Substitutions in a minibinder against a Mycolicibacterium helix-turn-helix domain protein

Target sequence: MENTRVDEAAAYFADRLRTLMGGHLAVQPRTGRQRRVTPLSVHRMLQVEHPDLKLSQTQWYRYCNGVASPRLNEVCAVADIFGVTPSYFVRDTHPH

Starting binder, 88 residues: SLEELAEQVNALFVQLLPFLDSKDKKIRKQAEKFDKQLHKLQEEIEDLIEEADDPSASPAEVRRKFRRLQRKFRRIKRDVERFMREAQ

Here is the predicted structure of the unmutated complex.
């Protein structure tokens, strides 16, 4: 059975991630090089920088495609990779 | 281009996702085999992208490897699409 339901939070995370990847914001602090960012390269960085997540490539690609919501600690790890706050990936429902 | 091929591989992966969650063990196991093939192909495409960015890279060799990956993808895509038709 095919599950085509898309969670609004999952879609938002995927869209914000795509924007960061398209803008080339993941500059590698260690090397100083601007590298082309791909879903696979982000997964490799997550495995190096946050090995405790034990995040499979399959599950990561679900997040990238907006078909599953990442856990909060996973959102924080991705935010750390890109040098943004976790709130970047979470829709702000408060008008301030 | 290599980037377009990567996008096509991702699109096929998205189509495969519901079958990875199938309650039918036979379908799920076959989908897992295709999932492995797509992951390997994604890695090969990424490796070739990095090779193509190297100033010392041979353009002819990169093109040859690209054509090989395109053929591999077409074969996998055909097999996955057949699988999906039979599983519905």
């Amino acid at each position: 059975m095919e599950n085509t339901r898309v969670d609004e939070a999952a879609a938002y995370f995927a869209d914000r991630l795509r924007t960061l990847m398209g803008g080339h914001l993941a500059v590698q602090p260690r090397t100083g090089r601007q590298r082309r960012v791909t879903p696979l390269s982000v997964h490799r960085m997550l495995q190096v920088e946050h090995p405790d997540l034990k995040l499979s490539q399959t599950q990561w690609y679900r997040y990238c495609n907006g078909v599953a919501s990442p856990r909060l600690n996973e959102v924080c790890a991705v935010a750390d990779i890109f040098g943004v706050t976790p709130s970047y990936f979470v829709r702000d429902t408060h008008p301030h | 281009s290599l980037e377009e091929l990567a996008e096509q591989v991702n699109a096929l992966f998205v189509q495969l996702l519901p079958f990875l969650d199938s309650k039918d063990k036979k379908i799920r196991k076959q989908a897992e085999k295709f999932d492995k093939q797509l992951h390997k192909l994604q890695e090969e495409i990424e490796d070739l992208i990095e090779e193509a960015d190297d100033p010392s890279a041979s353009p002819a060799e990169v093109r040859r490897k690209f054509r090989r990956l395109q053929r591999k993808f077409r074969r996998i895509k055909r097999d996955v699409e057949r699988f999906m038709r039979e599983a519905q």

The site on this helix-turn-helix domain protein is mostly helical, taking in target residues L40, S41, R44, Q57, T58, Y61, R62 and N65, along with Q28 and R35 in strands and R30, T38 and V67 in loops. The binder meets it with helices 1 and 2. All structures here are computed, as is every verdict on whether binding improves, weakens or holds; none is measured. Each variant puts one binder substitution into the current lead, initially the starting design, and is compared with that lead.

L17D replaces a helix 1 leucine that rests against the target's R62 and V67. Predicted affinity falls sharply, and the variant cannot be placed on the target with confidence. Aspartate might seem a natural partner for arginine, but it probably makes a poor substitute for a nonpolar surface next to V67.

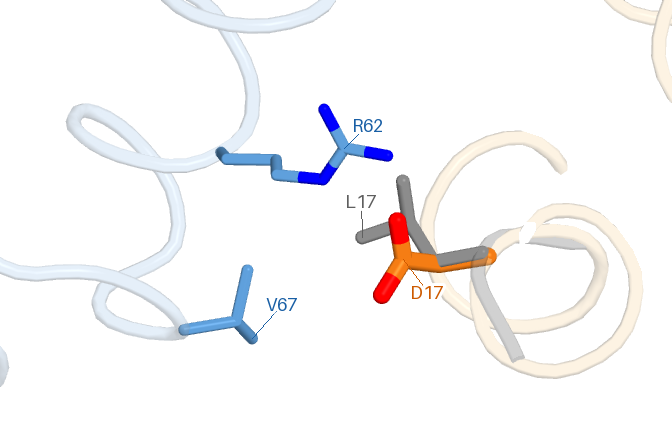
L17D laid onto the lead's pose near target R62 and V67, with the old side chain gray, the new one orange and target residues blue. These views use one predicted model apiece and draw its polar contacts as dashes; only those that persist from model to model count as bonds in the text.

I49M changes a helix 2 isoleucine that has no consistent contact with the target. The substitution is predicted to be beneficial, and the variant becomes the current lead. Methionine makes no lasting target contact either, so the contacts leave the gain unexplained.

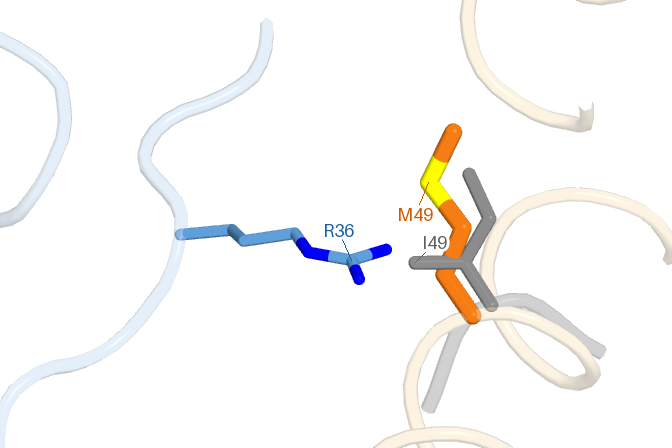
I49M, shown with target R36.

L17W puts tryptophan in place of the leucine, which in this lead leans on the target's V67. It is predicted to be strongly deleterious, and no reliable binding pose emerges. Since both aspartate and a large hydrophobic ring fare badly, the position seems to need the right size and shape as well as nonpolar character.

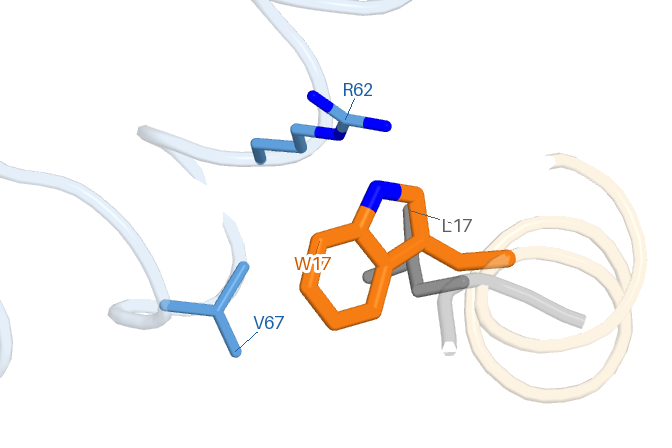
L17W beside target R62 and V67.

L20A shortens a helix 1 leucine that only grazes the target's T58 and R62. Predicted affinity drops steeply, leaving the binder's placement uncertain. Such light contact hardly accounts for the loss. The leucine may support neighboring interface residues or the binder's own fold.

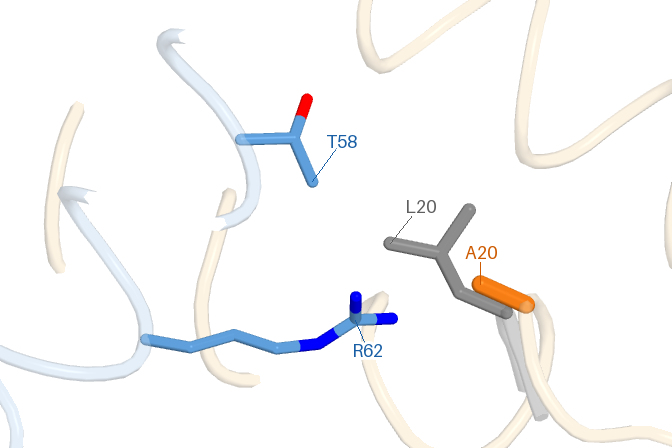
L20A with target T58 and R62.

E3K reverses a charge near the start of helix 1, where the glutamate has no regular target partner. The change is predicted to be harmful. Lysine finds no partner either, but elsewhere binder Q42 loses its hydrogen bond to target Q57, while binder H39 gains packing against target Y61. Added positive charge may be unwelcome near an arginine-rich site, though this is only an inference.

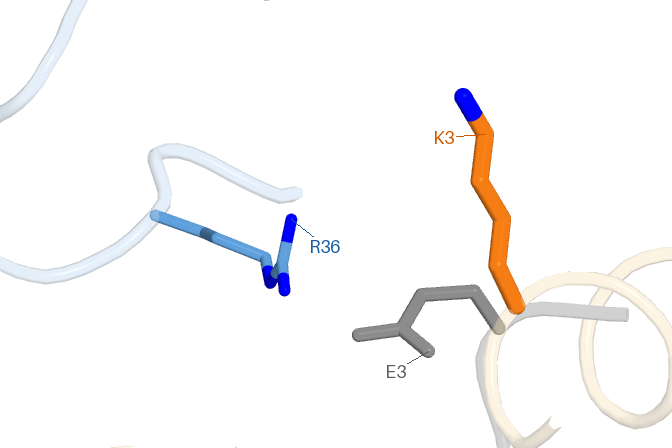
E3K, shown with target R36.

E43N swaps a helix 2 glutamate lying against the target's L40 for a shorter, neutral amide. Predicted affinity rises, and this variant takes over as the current lead, with M49 retained. N43 keeps the L40 contact and adds hydrogen bonds to target R44 and Q57. Binder E46 also comes to pack against R44, and binder E50 regains a salt bridge to R44 seen in the starting design. Asparagine can both donate and accept hydrogen bonds, and its length probably suits the space between these target residues.

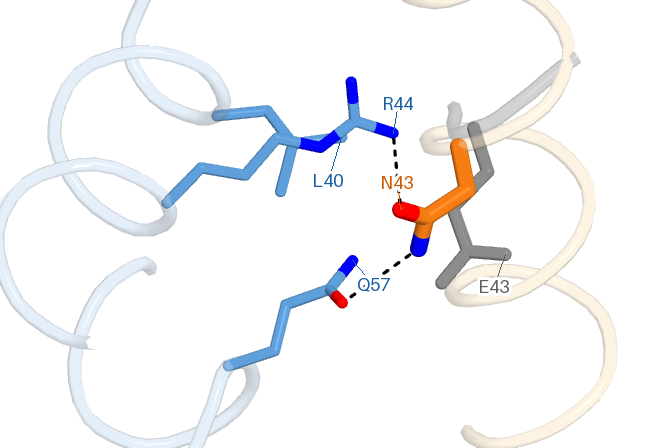
E43N among target L40, R44 and Q57.

L48A trims a helix 2 leucine that does not engage the target. This is predicted to be neutral, and the lead keeps its leucine. Alanine also stays out of the interface, suggesting that binding depends little on bulk here.

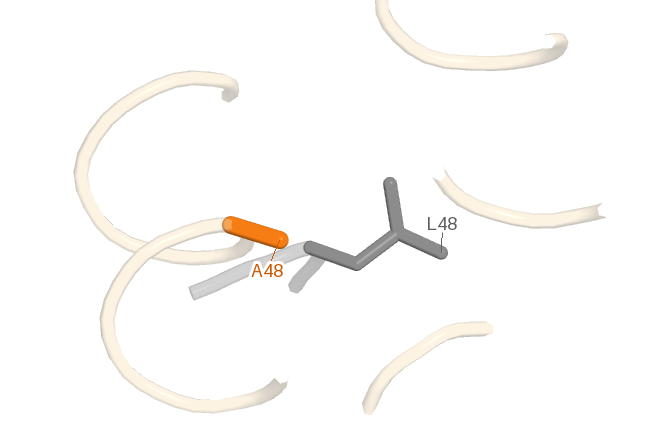
L48A, with no target residue close enough to draw.

L17D is now tested in the lead carrying M49 and N43, where the leucine sits against target R62 and V67. Once again predicted affinity falls sharply and the model offers no dependable pose. The gains on helix 2 apparently cannot make up for losing this nonpolar contact on helix 1.

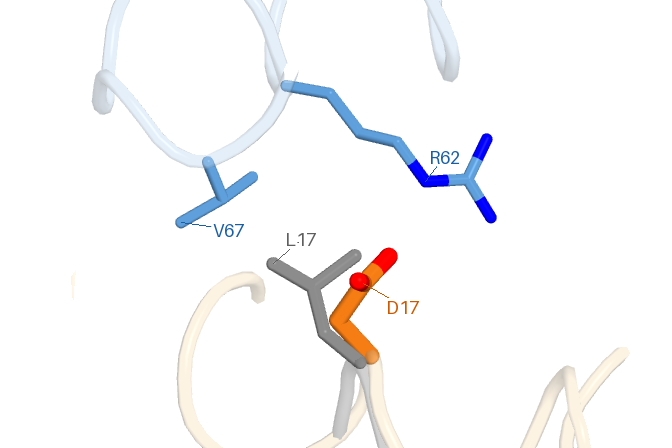
L17D laid onto the lead's pose beside target R62 and V67.

L38I exchanges a helix 2 leucine, which has no persistent target contact, for its isomer. The substitution is predicted to be helpful and joins M49 and N43 in the current lead. Isoleucine does not contact the target either. Its different branching might adjust packing within the binder, but the interface offers no direct explanation.

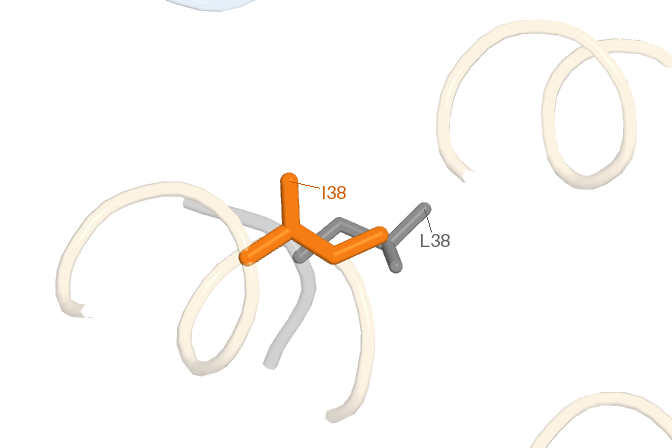
L38I, with no target residue within drawing range.

E46Q removes the charge from a helix 2 glutamate that hydrogen-bonds to target T38 and packs against L40 and R44. Predicted affinity holds about level, so the lead is unchanged. Glutamine preserves all of these contacts, and binder E50 additionally rests against target R35. Shape and hydrogen bonding appear to matter more than charge at position 46.

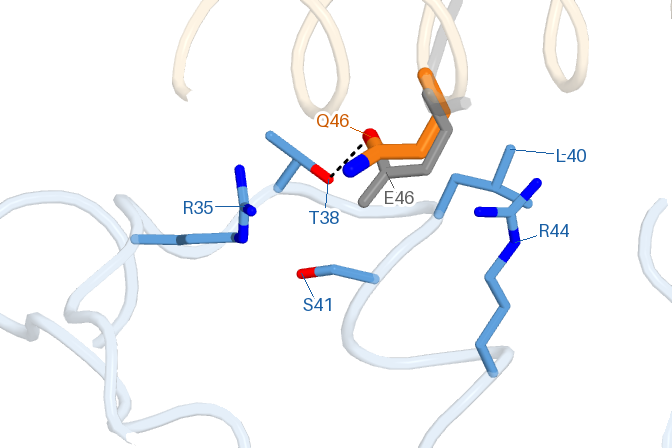
E46Q with target R35, T38, L40, S41 and R44.

E44Q makes the same exchange at a helix 2 glutamate that stays clear of the target. It is predicted to be harmless but brings no gain, and is not carried forward. Glutamine likewise has no target partner, which probably explains the tolerance.

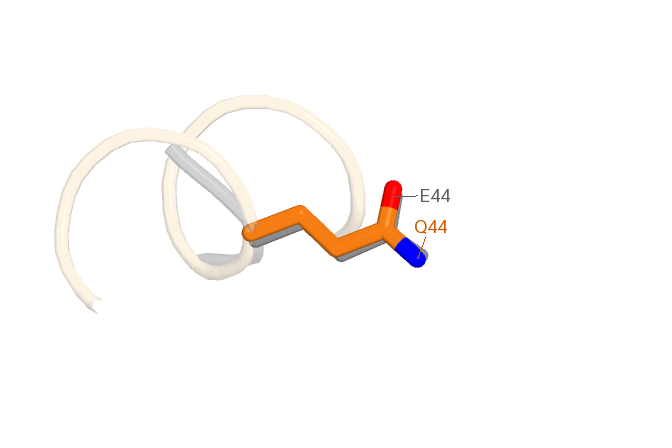
E44Q, with no target residue near enough to show.

F13R replaces the helix 1 phenylalanine that lies against the target's T58 and Y61. The result is predicted to be severely deleterious, with no well-defined way for the variant to dock. Arginine gives up the aromatic ring and brings positive charge into the neighborhood of target R62, and either could contribute.

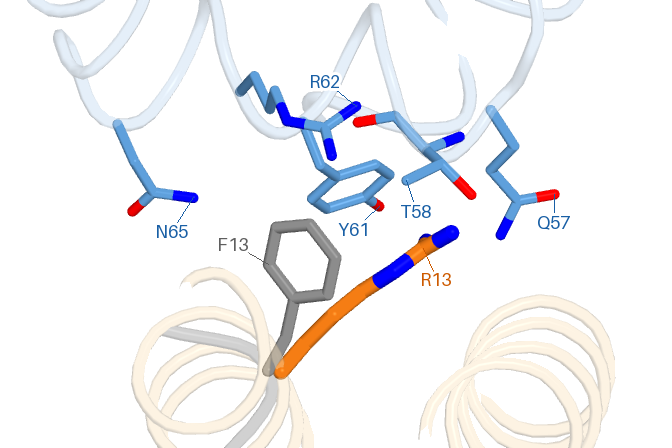
F13R laid onto the lead's pose, with target Q57, T58, Y61, R62 and N65.

S1G removes the side chain of the binder's first residue, a loop serine outside the interface. Predicted affinity is essentially unchanged, and the serine stays. Glycine makes no steady contact either, consistent with a terminus that plays little part in binding.

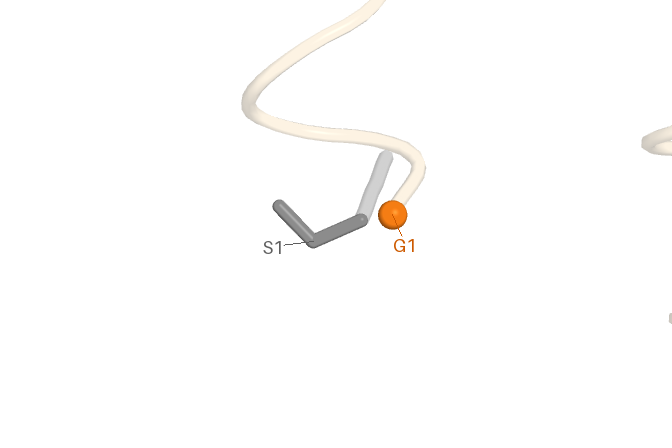
S1G, with no target residue close enough to draw.

F13Q puts a neutral polar side chain in place of the ring that covers target T58 and Y61. Predicted affinity falls a long way. Glutamine still packs against Y61 but loses T58. Because this uncharged replacement also does badly, the loss of phenylalanine's broad nonpolar face is the likeliest cause common to both variants at position 13.

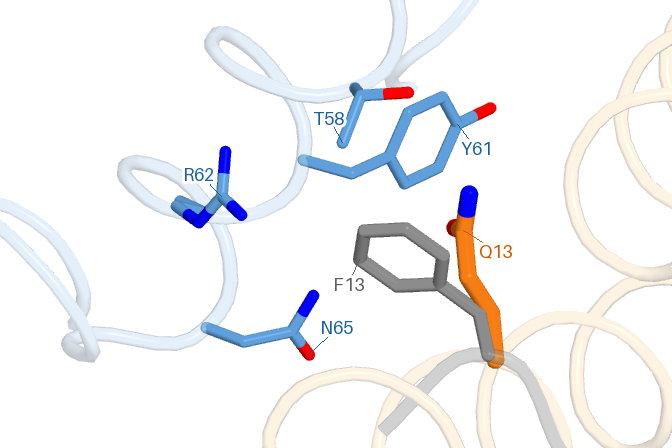
F13Q with target T58, Y61, R62 and N65.

Q42S shortens a helix 2 glutamine that hydrogen-bonds to target Q57 and lies along Y61. This is predicted to be deleterious, and the lead keeps Q42. Serine only brushes target L40, Q57 and Y61. Although polar, it seems too short to maintain either the hydrogen bond or the packing.

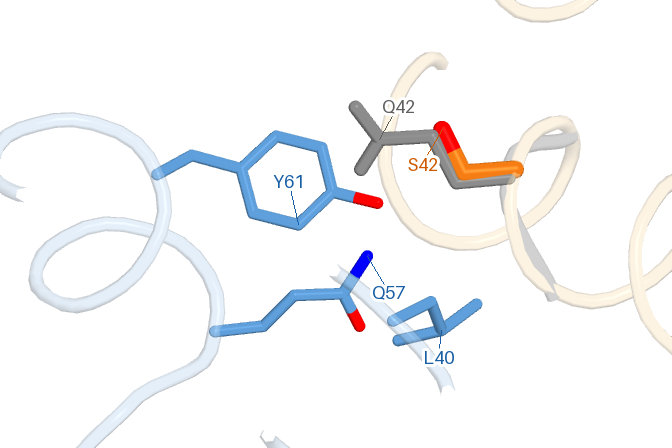
Q42S facing target L40, Q57 and Y61.

H39F replaces a helix 2 histidine that packs against target Q57 and T58 and hydrogen-bonds to T58. Predicted affinity falls, and the substitution is dropped. Phenylalanine retains the Q57 packing but loses both interactions with T58. Its ring lacks histidine's hydrogen-bonding nitrogens, which probably accounts for the decline.

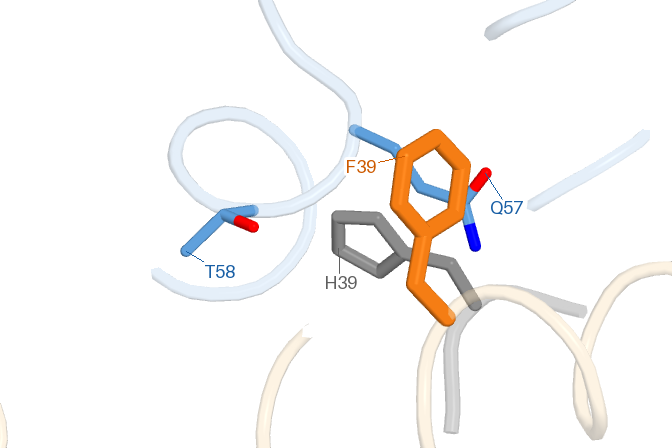
H39F beside target Q57 and T58.

The best design overall carries L38I, E43N and I49M. Its predicted affinity is far higher than that of the starting design, and its interface is modelled with confidence.

Final binder: SLEELAEQVNALFVQLLPFLDSKDKKIRKQAEKFDKQIHKLQNEIEDLMEEADDPSASPAEVRRKFRRLQRKFRRIKRDVERFMREAQ

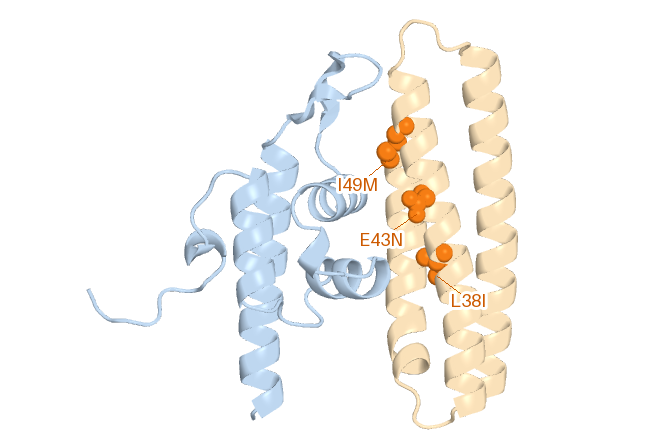
The final complex, with the target pale blue, the binder pale orange and the side chains that differ from the start as orange spheres.

On binder helix 1, the predictions favor well-fitted nonpolar side chains: phenylalanine at 13 against target T58 and Y61, leucine at 17 against R62 and V67, and leucine at 20 despite its slight contact. Around them, binder N10 and V14 meet target N65, and binder D21 forms a salt bridge with R62, though these positions are untested.

On helix 2, the predictions favor polar side chains of suitable reach: histidine at 39 for target T58, glutamine at 42 for Q57 and Y61, asparagine at 43 for R44 and Q57, and either glutamate or glutamine at 46 for T38. Untested acidic residues complete the modelled interface, with binder D35 bonding to target T58, D47 and E50 pairing with R44, and D53 pairing with R35. Binder I38 and M49 are favored without steady target contacts, while positions 1, 44 and 48 tolerate the changes tried.

The substitutions with the largest predicted cost, and so the ones to avoid most, are arginine or glutamine at 13, aspartate or tryptophan at 17, and alanine at 20. The predictions also disfavor phenylalanine at 39, serine at 42 and lysine at 3.